Client: The target is a globin from Chitinophaga.

Target sequence: MAQKETRVITVVDQKITGLPRGTYALLELYCTDLDCDCRNVYINVINQAFDAPLATISYGWEELAFYKEWMGGDDEMLAEFKGPALTTFATQSQFAQRWLEILTDILNTDVAYVNRLQQHYQLVKTSIKDKQIKK

Starting nanobody: QVQLQESGGGLVQAGGSLRLSCAASGRTDSILYMGWFRQAPGTEREFVAAINWNGGSTYYADSVKGRFTISIDKAKNTVYLQMNSLKPEDTAVYYCAAITRSPDHPDKRYWGQGTQVTVSS

Backbone model:
């Protein structure tokens, strides 16, 4: 995904935020399988001063009912897939819970950001479809 | 990458039983859940049952609760669906599914090729 559309957050006050000062990028990772209608994104919180993501957060922008039909299961299973949630297979830093709180607030309040996530998901699927058709 | 192979489908009289199997191969270390969906002609694919790969928790569609049982054999990377008290409305192609999660991709659902179950009245 183009870095120009990547969300960036600057932390200036470590005492207030509980996070190291610096600039953090919210990198987006999408499924590239055309047969998967998952409507989900991984958000990796990146800071160049750290060798690994500080958090990896799974998020689905559709209502819970969509994920119920997509995968089935009970509410506990669905909460993990809808998110926002820290992924269970990723190594999470000591800051990951704080970033989950920040991302949850952003995802609940910033409609433009959520719309951009959906647009990026569709762009990834369109790009893969065009390549597969030419093969 | 996960490949799924179903077996055990067939023709059975109403009230009878069948056991479906689905063997997983490839990158099975990333599996979170395995389960079963079904699709009758002219309908959308619908959820049947799922099992949490590590914790063993099970989930069922209301239409099959009390009749179907999902289970796993982790040593064989295999999920089973025991289908009892079968009804003609259970007739469908049954698809095995796996949902995976890893640090390098979002949740991804894999499908098997399907196995036909036909329940005669």
């Amino acid at each position: 995904m183009a870095q120009k559309e990547t969300r960036v957050i600057t932390v200036v006050d470590q005492k207030i935020t509980g996070l190291p000062r610096g600039t953090y990028a919210l990198l987006e990772l999408y499924c590239t399988d055309l047969d998967c209608d998952c409507r989900n994104v991984y958000i990796n919180v990146i800071n160049q001063a750290f060798d690994a993501p500080l958090a990896t957060i799974s998020y689905g922008w559709e209502e819970l009912a969509f994920y119920k039909e997509w995968m089935g299961g009970d509410d506990e299973m669905l909460a993990e897939f809808k998110g926002p949630a820290l992924t269970t297979f990723a190594t999470q830093s000591q800051f990951a819970q704080r970033w989950l709180e920040i991302l949850t607030d952003i995802l609940n309040t910033d409609v433009a950001y959520v719309n951009r996530l959906q647009q990026h998901y569709q762009l990834v699927k369109t790009s893969i479809k065009d390549k597969q058709i030419k093969k | 990458q996960v490949q799924l192979q179903e077996s055990g489908g067939g023709l059975v009289q109403a009230g009878g039983s069948l056991r479906l199997s689905c063997a997983a191969s490839g990158r099975t270390d990333s599996i979170l859940y395995m389960g079963w969906f079904r699709q009758a002609p002219g309908t959308e694919r619908e959820f049947v049952a799922a099992i949490n790969w590590n914790g063993g928790s099970t989930y069922y569609a209301d239409s099959v609760k009390g009749r179907f049982t999902i289970s796993i054999d982790k040593a064989k990377n295999t999920v089973y669906l025991q289908m009892n008290s079968l009804k003609p409305e259970d007739t469908a192609v049954y698809y095995c599914a796996a949902i995976t999660r890893s640090p390098d991709h979002p949740d991804k659902r894999y499908w098997g090729q399907g196995t036909q179950v036909t329940v005669s009245s």

Consultant: All structures and binding changes here are computed from modelled interfaces, not measured.

Client: The first mutant is S30L in the binder's CDR1, numbering each chain sequentially. What happens?

Consultant: The starting design has no reliable placement on the target, so Ser30 has no known partners. Predicted affinity stays about level, and the start remains the baseline, our best design so far. With leucine, the placement is still uncertain.

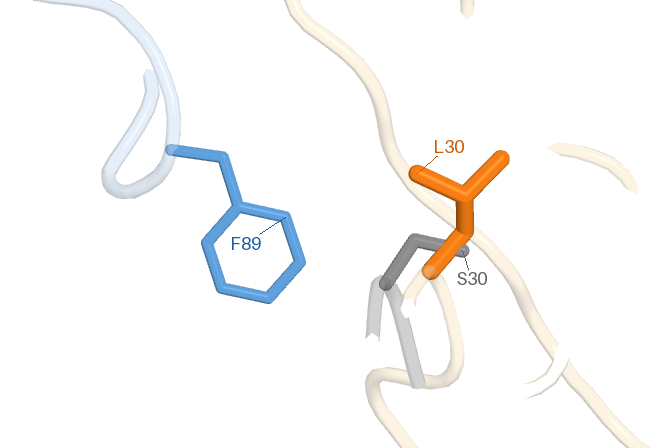
S30L near target Phe89, with the old side chain gray, the new one orange and the target blue. Only one of the repeated predictions is pictured each time, with dashes for its possible hydrogen bonds; a bond that most other predictions lack is treated as absent in the text.

Client: What about R101Y, P106V and K108R together in CDR3?

Consultant: None of the old residues has dependable contacts. Predicted affinity decreases, so the set is dropped. The binding mode stays unresolved, and no single replacement can be blamed.

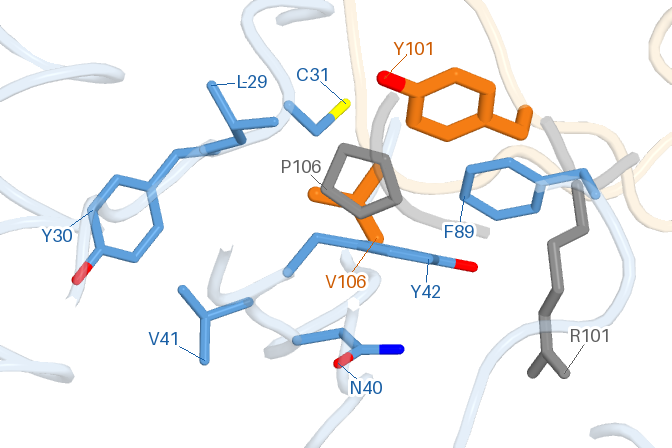
P106V and R101Y, with target residues including Leu29, Tyr42 and Phe89.

Client: And R101N alone?

Consultant: Arg101's partners are again unknown. This mutant also decreases predicted affinity and is set aside. Arginine's length or charge may be useful, but there is no trustworthy structure to show how.

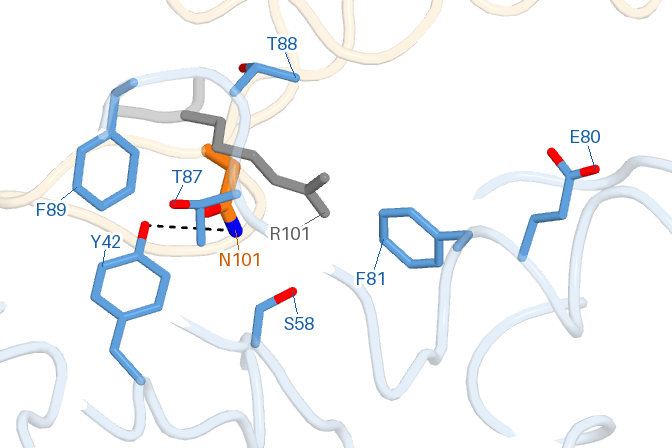
R101N, with target residues including Tyr42, Glu80, Thr88 and Phe89.

Client: How does A50P in CDR2 fare?

Consultant: Ala50 has no contacts we can assign. Predicted affinity increases greatly, and this becomes the baseline. The nanobody now has a well-defined placement, with Pro50 against target Gly72. Proline restricts the backbone and glycine allows a close approach, so a snug fit may help settle the complex.

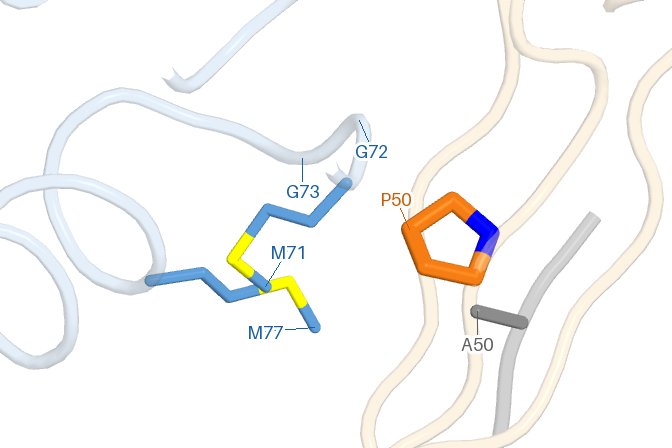
A50P beside target Met71, Gly72, Gly73 and Met77.

Client: Staying in CDR2, what does N52R do?

Consultant: Asn52 makes no consistent contact with the target. The replacement increases predicted affinity and is carried forward. Arg52 forms a salt bridge with target Glu80, probably because its long, positive side chain reaches an acid that asparagine cannot. Elsewhere, binder Arg101 gains a hydrogen bond to that glutamate's backbone, and binder Pro103 meets target Ala90.

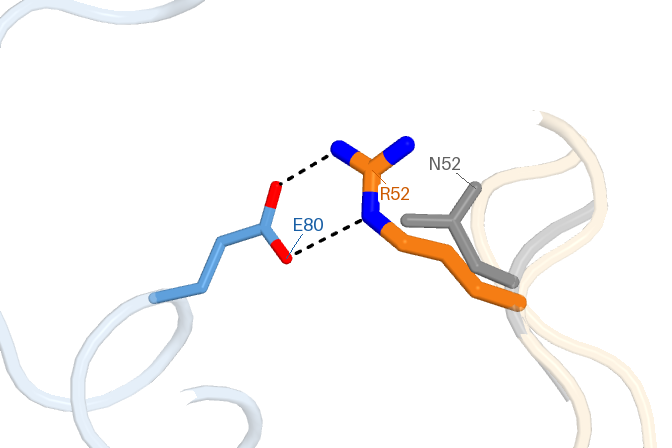
N52R with target Glu80.

Client: What about I99V in CDR3?

Consultant: Ile99 rests against target Trp70, Met71 and Phe81. Predicted affinity is essentially unchanged, so the baseline stands. Val99 keeps the tryptophan and methionine but loses the phenylalanine, while binder Pro103 leaves target Ala90. A smaller branched hydrophobic residue appears sufficient here.

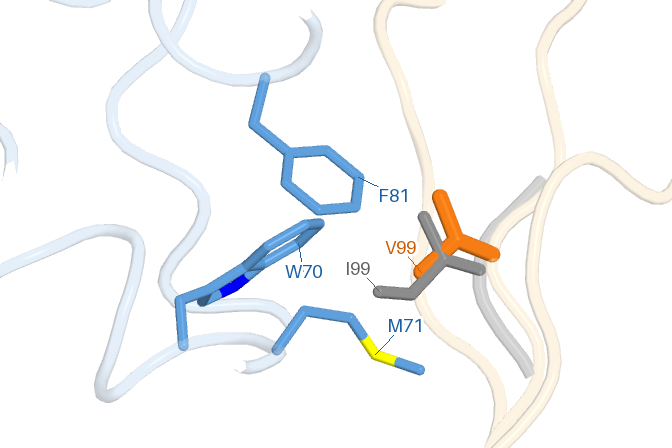
I99V with target Trp70, Met71 and Phe81.

Client: And D104N, further along that loop?

Consultant: Asp104 only grazes target Leu29 and Tyr42. There is no appreciable change in predicted affinity, and aspartate stays. Asn104 brushes just the leucine, which suggests that the charge matters little at this marginal contact.

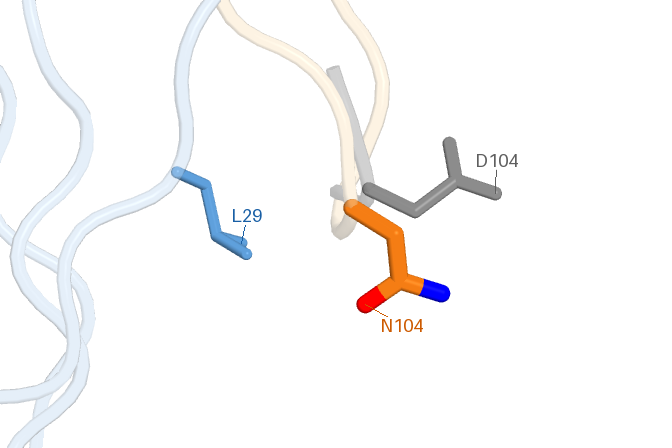
D104N near target Leu29.

Client: What comes of Y33R in CDR1?

Consultant: Tyr33 lies against target Met71, Met77 and Phe81, and hydrogen-bonds to Glu80. Predicted affinity decreases, so tyrosine is retained. Arg33 keeps both methionines, bonds to the backbone of target Met77 and forms a salt bridge with Glu80, but loses Phe81. Binder Pro106 gains target Val41, while binder Pro103 loses target Ala90. The new salt bridge apparently cannot make up for removing an aromatic ring from a largely nonpolar patch.

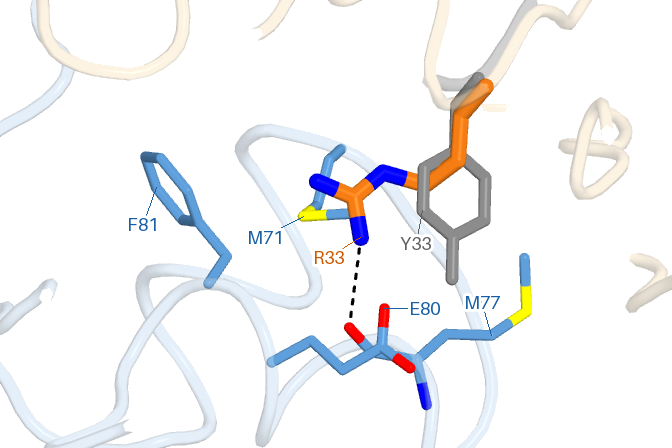
Y33R among target Met71, Met77, Glu80 and Phe81.

Client: How about S30V?

Consultant: Ser30 makes only glancing contact with target Phe89. Predicted affinity holds steady, and the baseline is kept. Val30 has no persistent partner, so its added nonpolar surface probably goes unused. A hydrogen bond appears between binder Asp107 and target Tyr42, without evident benefit.

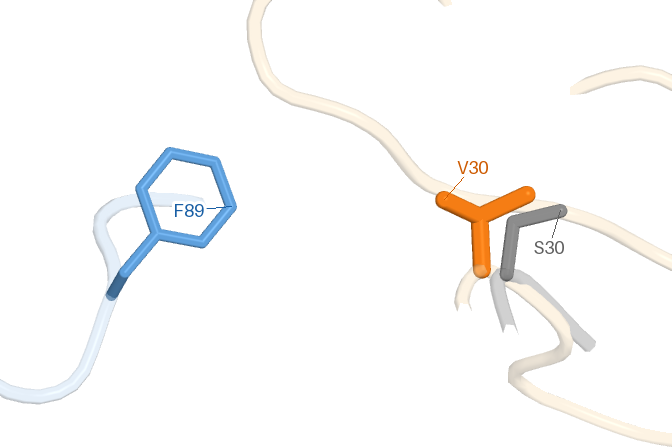
S30V near target Phe89.

Client: The next mutant combines L32Y in CDR1 with I99V and D107F in CDR3. What is predicted?

Consultant: Leu32, Ile99 and Asp107 all touch target Phe81, and the isoleucine also meets target Trp70 and Met71. Together the replacements increase predicted affinity, and all three enter the baseline.

Tyr32 now lies against target Glu80, Val99 keeps target Trp70 and Met71, and Phe107 contacts target Tyr42, Glu80 and Phe81. Binder Ser57 gains target Met77, binder His105 bonds to the backbone of target Thr32, and binder Pro106 reaches target Cys31. Meanwhile, binder Tyr33 loses target Glu80 and Phe81, and binder Phe47 loses target Lys68. Exchanging a carboxylate for a ring among aromatic neighbours is a plausible benefit, but only I99V has been seen alone, where it is neutral, so the credit belongs to the set.

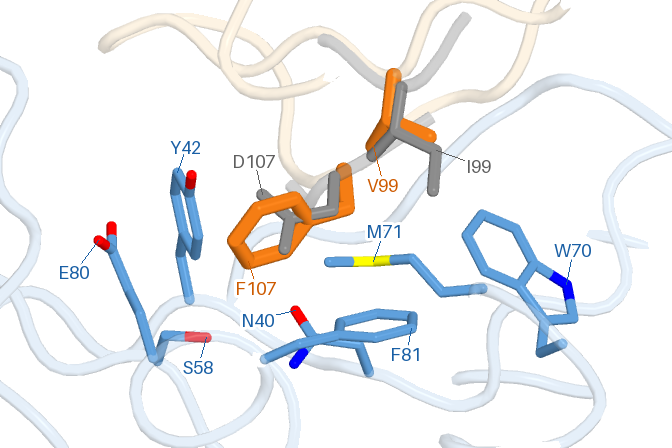
D107F and I99V, with target residues including Tyr42, Trp70, Met71 and Phe81.

Client: What does D104N do on this baseline?

Consultant: Asp104 now just skims target Leu29. Predicted affinity again hardly moves, and the replacement is left out. Asn104 makes the same faint contact, consistent with a position that accepts either an acid or an amide.

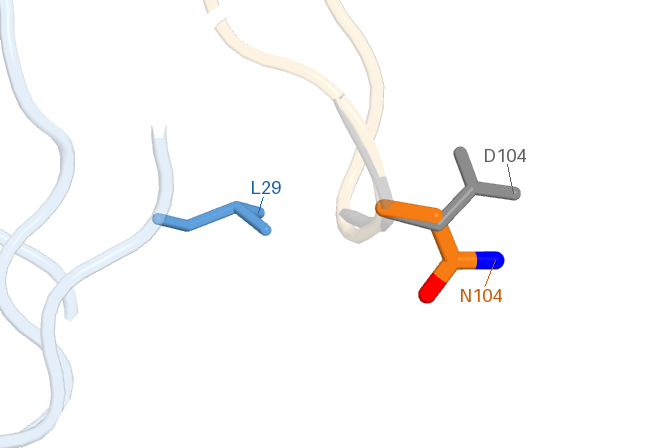
D104N beside target Leu29.

Client: And Y33F, F107I and R109V together?

Consultant: In CDR1, Tyr33 touches target Met71 and Met77. In CDR3, Phe107 sits against target Tyr42, Glu80 and Phe81, while Arg109 lies along target Trp70 and hydrogen-bonds to its backbone. Predicted affinity decreases sharply, and the mutant is discarded. It can no longer be placed reliably on the target. Losing a hydroxyl, an aromatic ring and a long hydrogen-bond donor may remove several supports at once, but their effects cannot be separated.

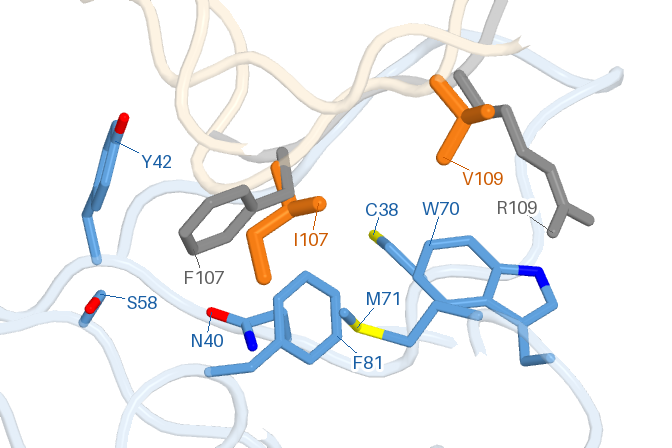
F107I and R109V, with target residues including Asn40, Tyr42, Trp70 and Phe81.

Client: How does S30V behave in the current background?

Consultant: Ser30 has no stable target contact here. The mutant is about equal to the baseline in predicted affinity and is not adopted. Val30 finds no partner either, so this position probably lies outside the working interface.

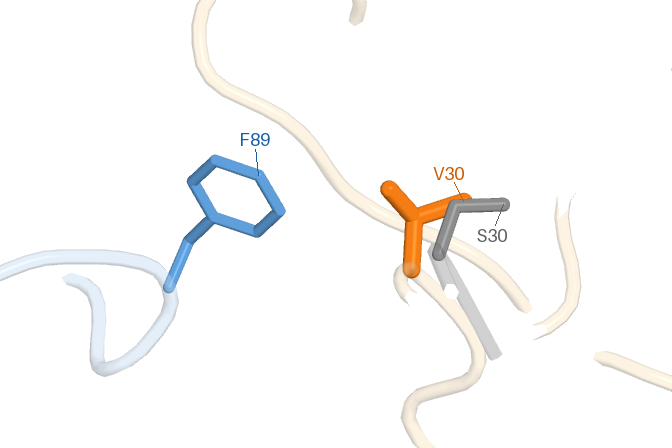
S30V with target Phe89.

Client: What about R101F in CDR3?

Consultant: Arg101 leans on target Tyr42 and Phe89 and donates a hydrogen bond to Thr88. With phenylalanine, predicted affinity decreases, so arginine stays. Phe101 touches target Tyr42, Glu80 and Phe89, but its ring cannot supply that bond. Target Tyr42 also gains a hydrogen bond to the backbone of binder His105 and loses contact with binder Phe107. Taken with R101N, this suggests the position needs both reach and a polar, perhaps positive, tip.

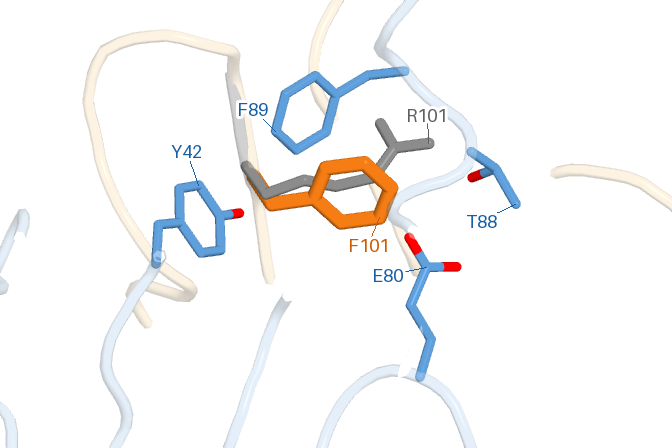
R101F with target Tyr42, Glu80, Thr88 and Phe89.

Client: And next door, S102W?

Consultant: Ser102 lightly brushes target Tyr42 and Phe89. The result is a large decrease in predicted affinity, and serine is kept. Despite its size, Trp102 engages those residues no more closely. Binder Pro103 gains target Ala90, but binder His105 loses both its contact with target Cys31 and its bond to the Thr32 backbone. The bulky ring may shift CDR3 away from that target loop.

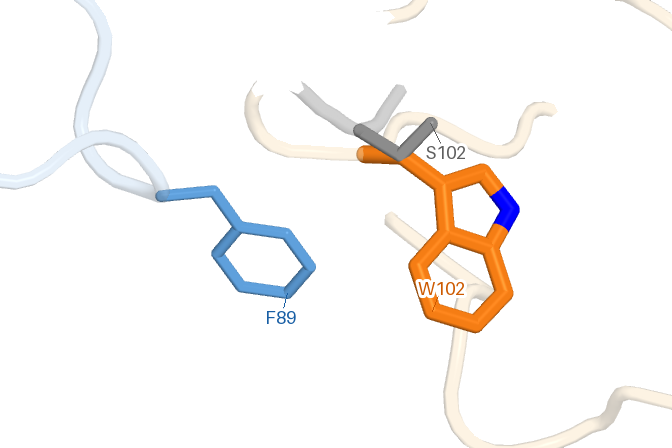
S102W near target Phe89.

Client: What happens with G55D in CDR2?

Consultant: Gly55 has no lasting contact with the target. Predicted affinity increases, making this the new baseline. Asp55 has no steady partner either, so direct contacts do not explain the gain. Elsewhere, binder Arg52 gains a salt bridge with target Glu76, binder His105 adds a hydrogen bond to target Thr32, and binder Phe107 meets target Asn40. Replacing a flexible glycine may favor a loop shape that positions other residues better.

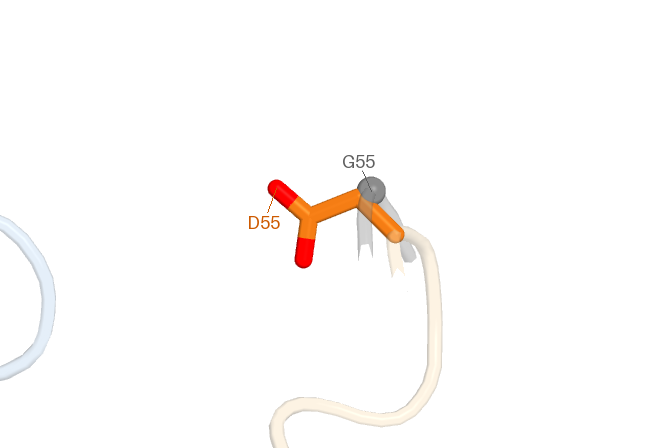
G55D, with no target residue near enough to be drawn.

Client: How do Y32T in CDR1 and S102Y and R109N in CDR3 fare together?

Consultant: Tyr32 touches and hydrogen-bonds to target Glu80, Ser102 grazes target Tyr42 and Phe89, and Arg109 rests on target Trp70 while bonding to its backbone. Predicted affinity decreases steeply, and the baseline stands.

Thr32 has no regular partner, Tyr102 bonds through its backbone to target Tyr42, and Asn109 touches target Trp70 without the hydrogen bond. Binder Tyr33, Arg101 and His105 gain hydrogen bonds to target Glu80, Ser58 and Tyr42, respectively. However, binder Tyr33 loses its bond to the backbone of target Met77, binder Phe37 leaves target Trp70, and binder Pro50 leaves target Gly72. Loosening that patch may outweigh the new bonds, though no one replacement can be singled out.

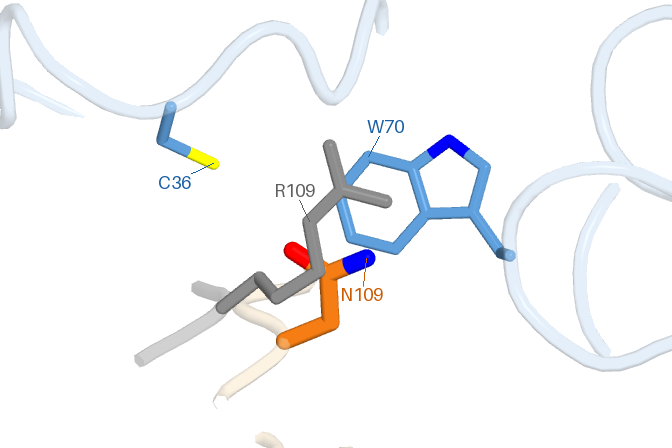
R109N with target Cys36 and Trp70.

Client: Which design is best overall?

Consultant: The one carrying L32Y, A50P, N52R, G55D, I99V and D107F. Its predicted affinity is far above the start's, and its interface is modelled with confidence.

Final sequence: QVQLQESGGGLVQAGGSLRLSCAASGRTDSIYYMGWFRQAPGTEREFVAPIRWNDGSTYYADSVKGRFTISIDKAKNTVYLQMNSLKPEDTAVYYCAAVTRSPDHPFKRYWGQGTQVTVSS

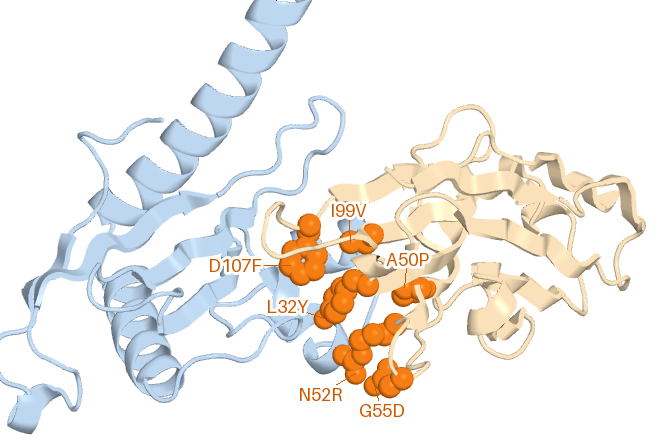
The whole final complex, with the target pale blue, the binder pale orange and side chains that differ from the start as orange spheres.

Client: So what does this target want from a binder?

Consultant: The predictions favor nonpolar and aromatic cover for the target's Trp70, Met71, Gly72 and Met77. Binder Pro50, the largest single gain, sits here with Tyr33, Tyr59, framework Phe37 and Phe47, and valine or isoleucine at 99. Binder Arg109 adds a bond to the backbone of target Trp70.

Around that patch, they favor long, positive side chains facing acids: binder Arg52, Arg101 and Lys108 end up paired with target Glu76, Glu80 and Asp33, respectively. Binder Tyr32 also meets target Glu80, binder Phe107 covers target Asn40 and Phe81, and binder His105 and Pro106 hold the target stretch from Leu29 to Thr32. Several of these roles rest on modelled contacts or combined replacements alone. Aspartate at binder position 55 helps, apparently indirectly.

On the binder, the predictions argue against arginine at 33, giving up Arg101, and bulky rings at 102. Shortening Arg109 looks risky too, though it occurs only in combinations. The replacements tried at 30 and 104 offer little, and a new salt bridge or hydrogen bond need not increase predicted affinity when existing packing is lost.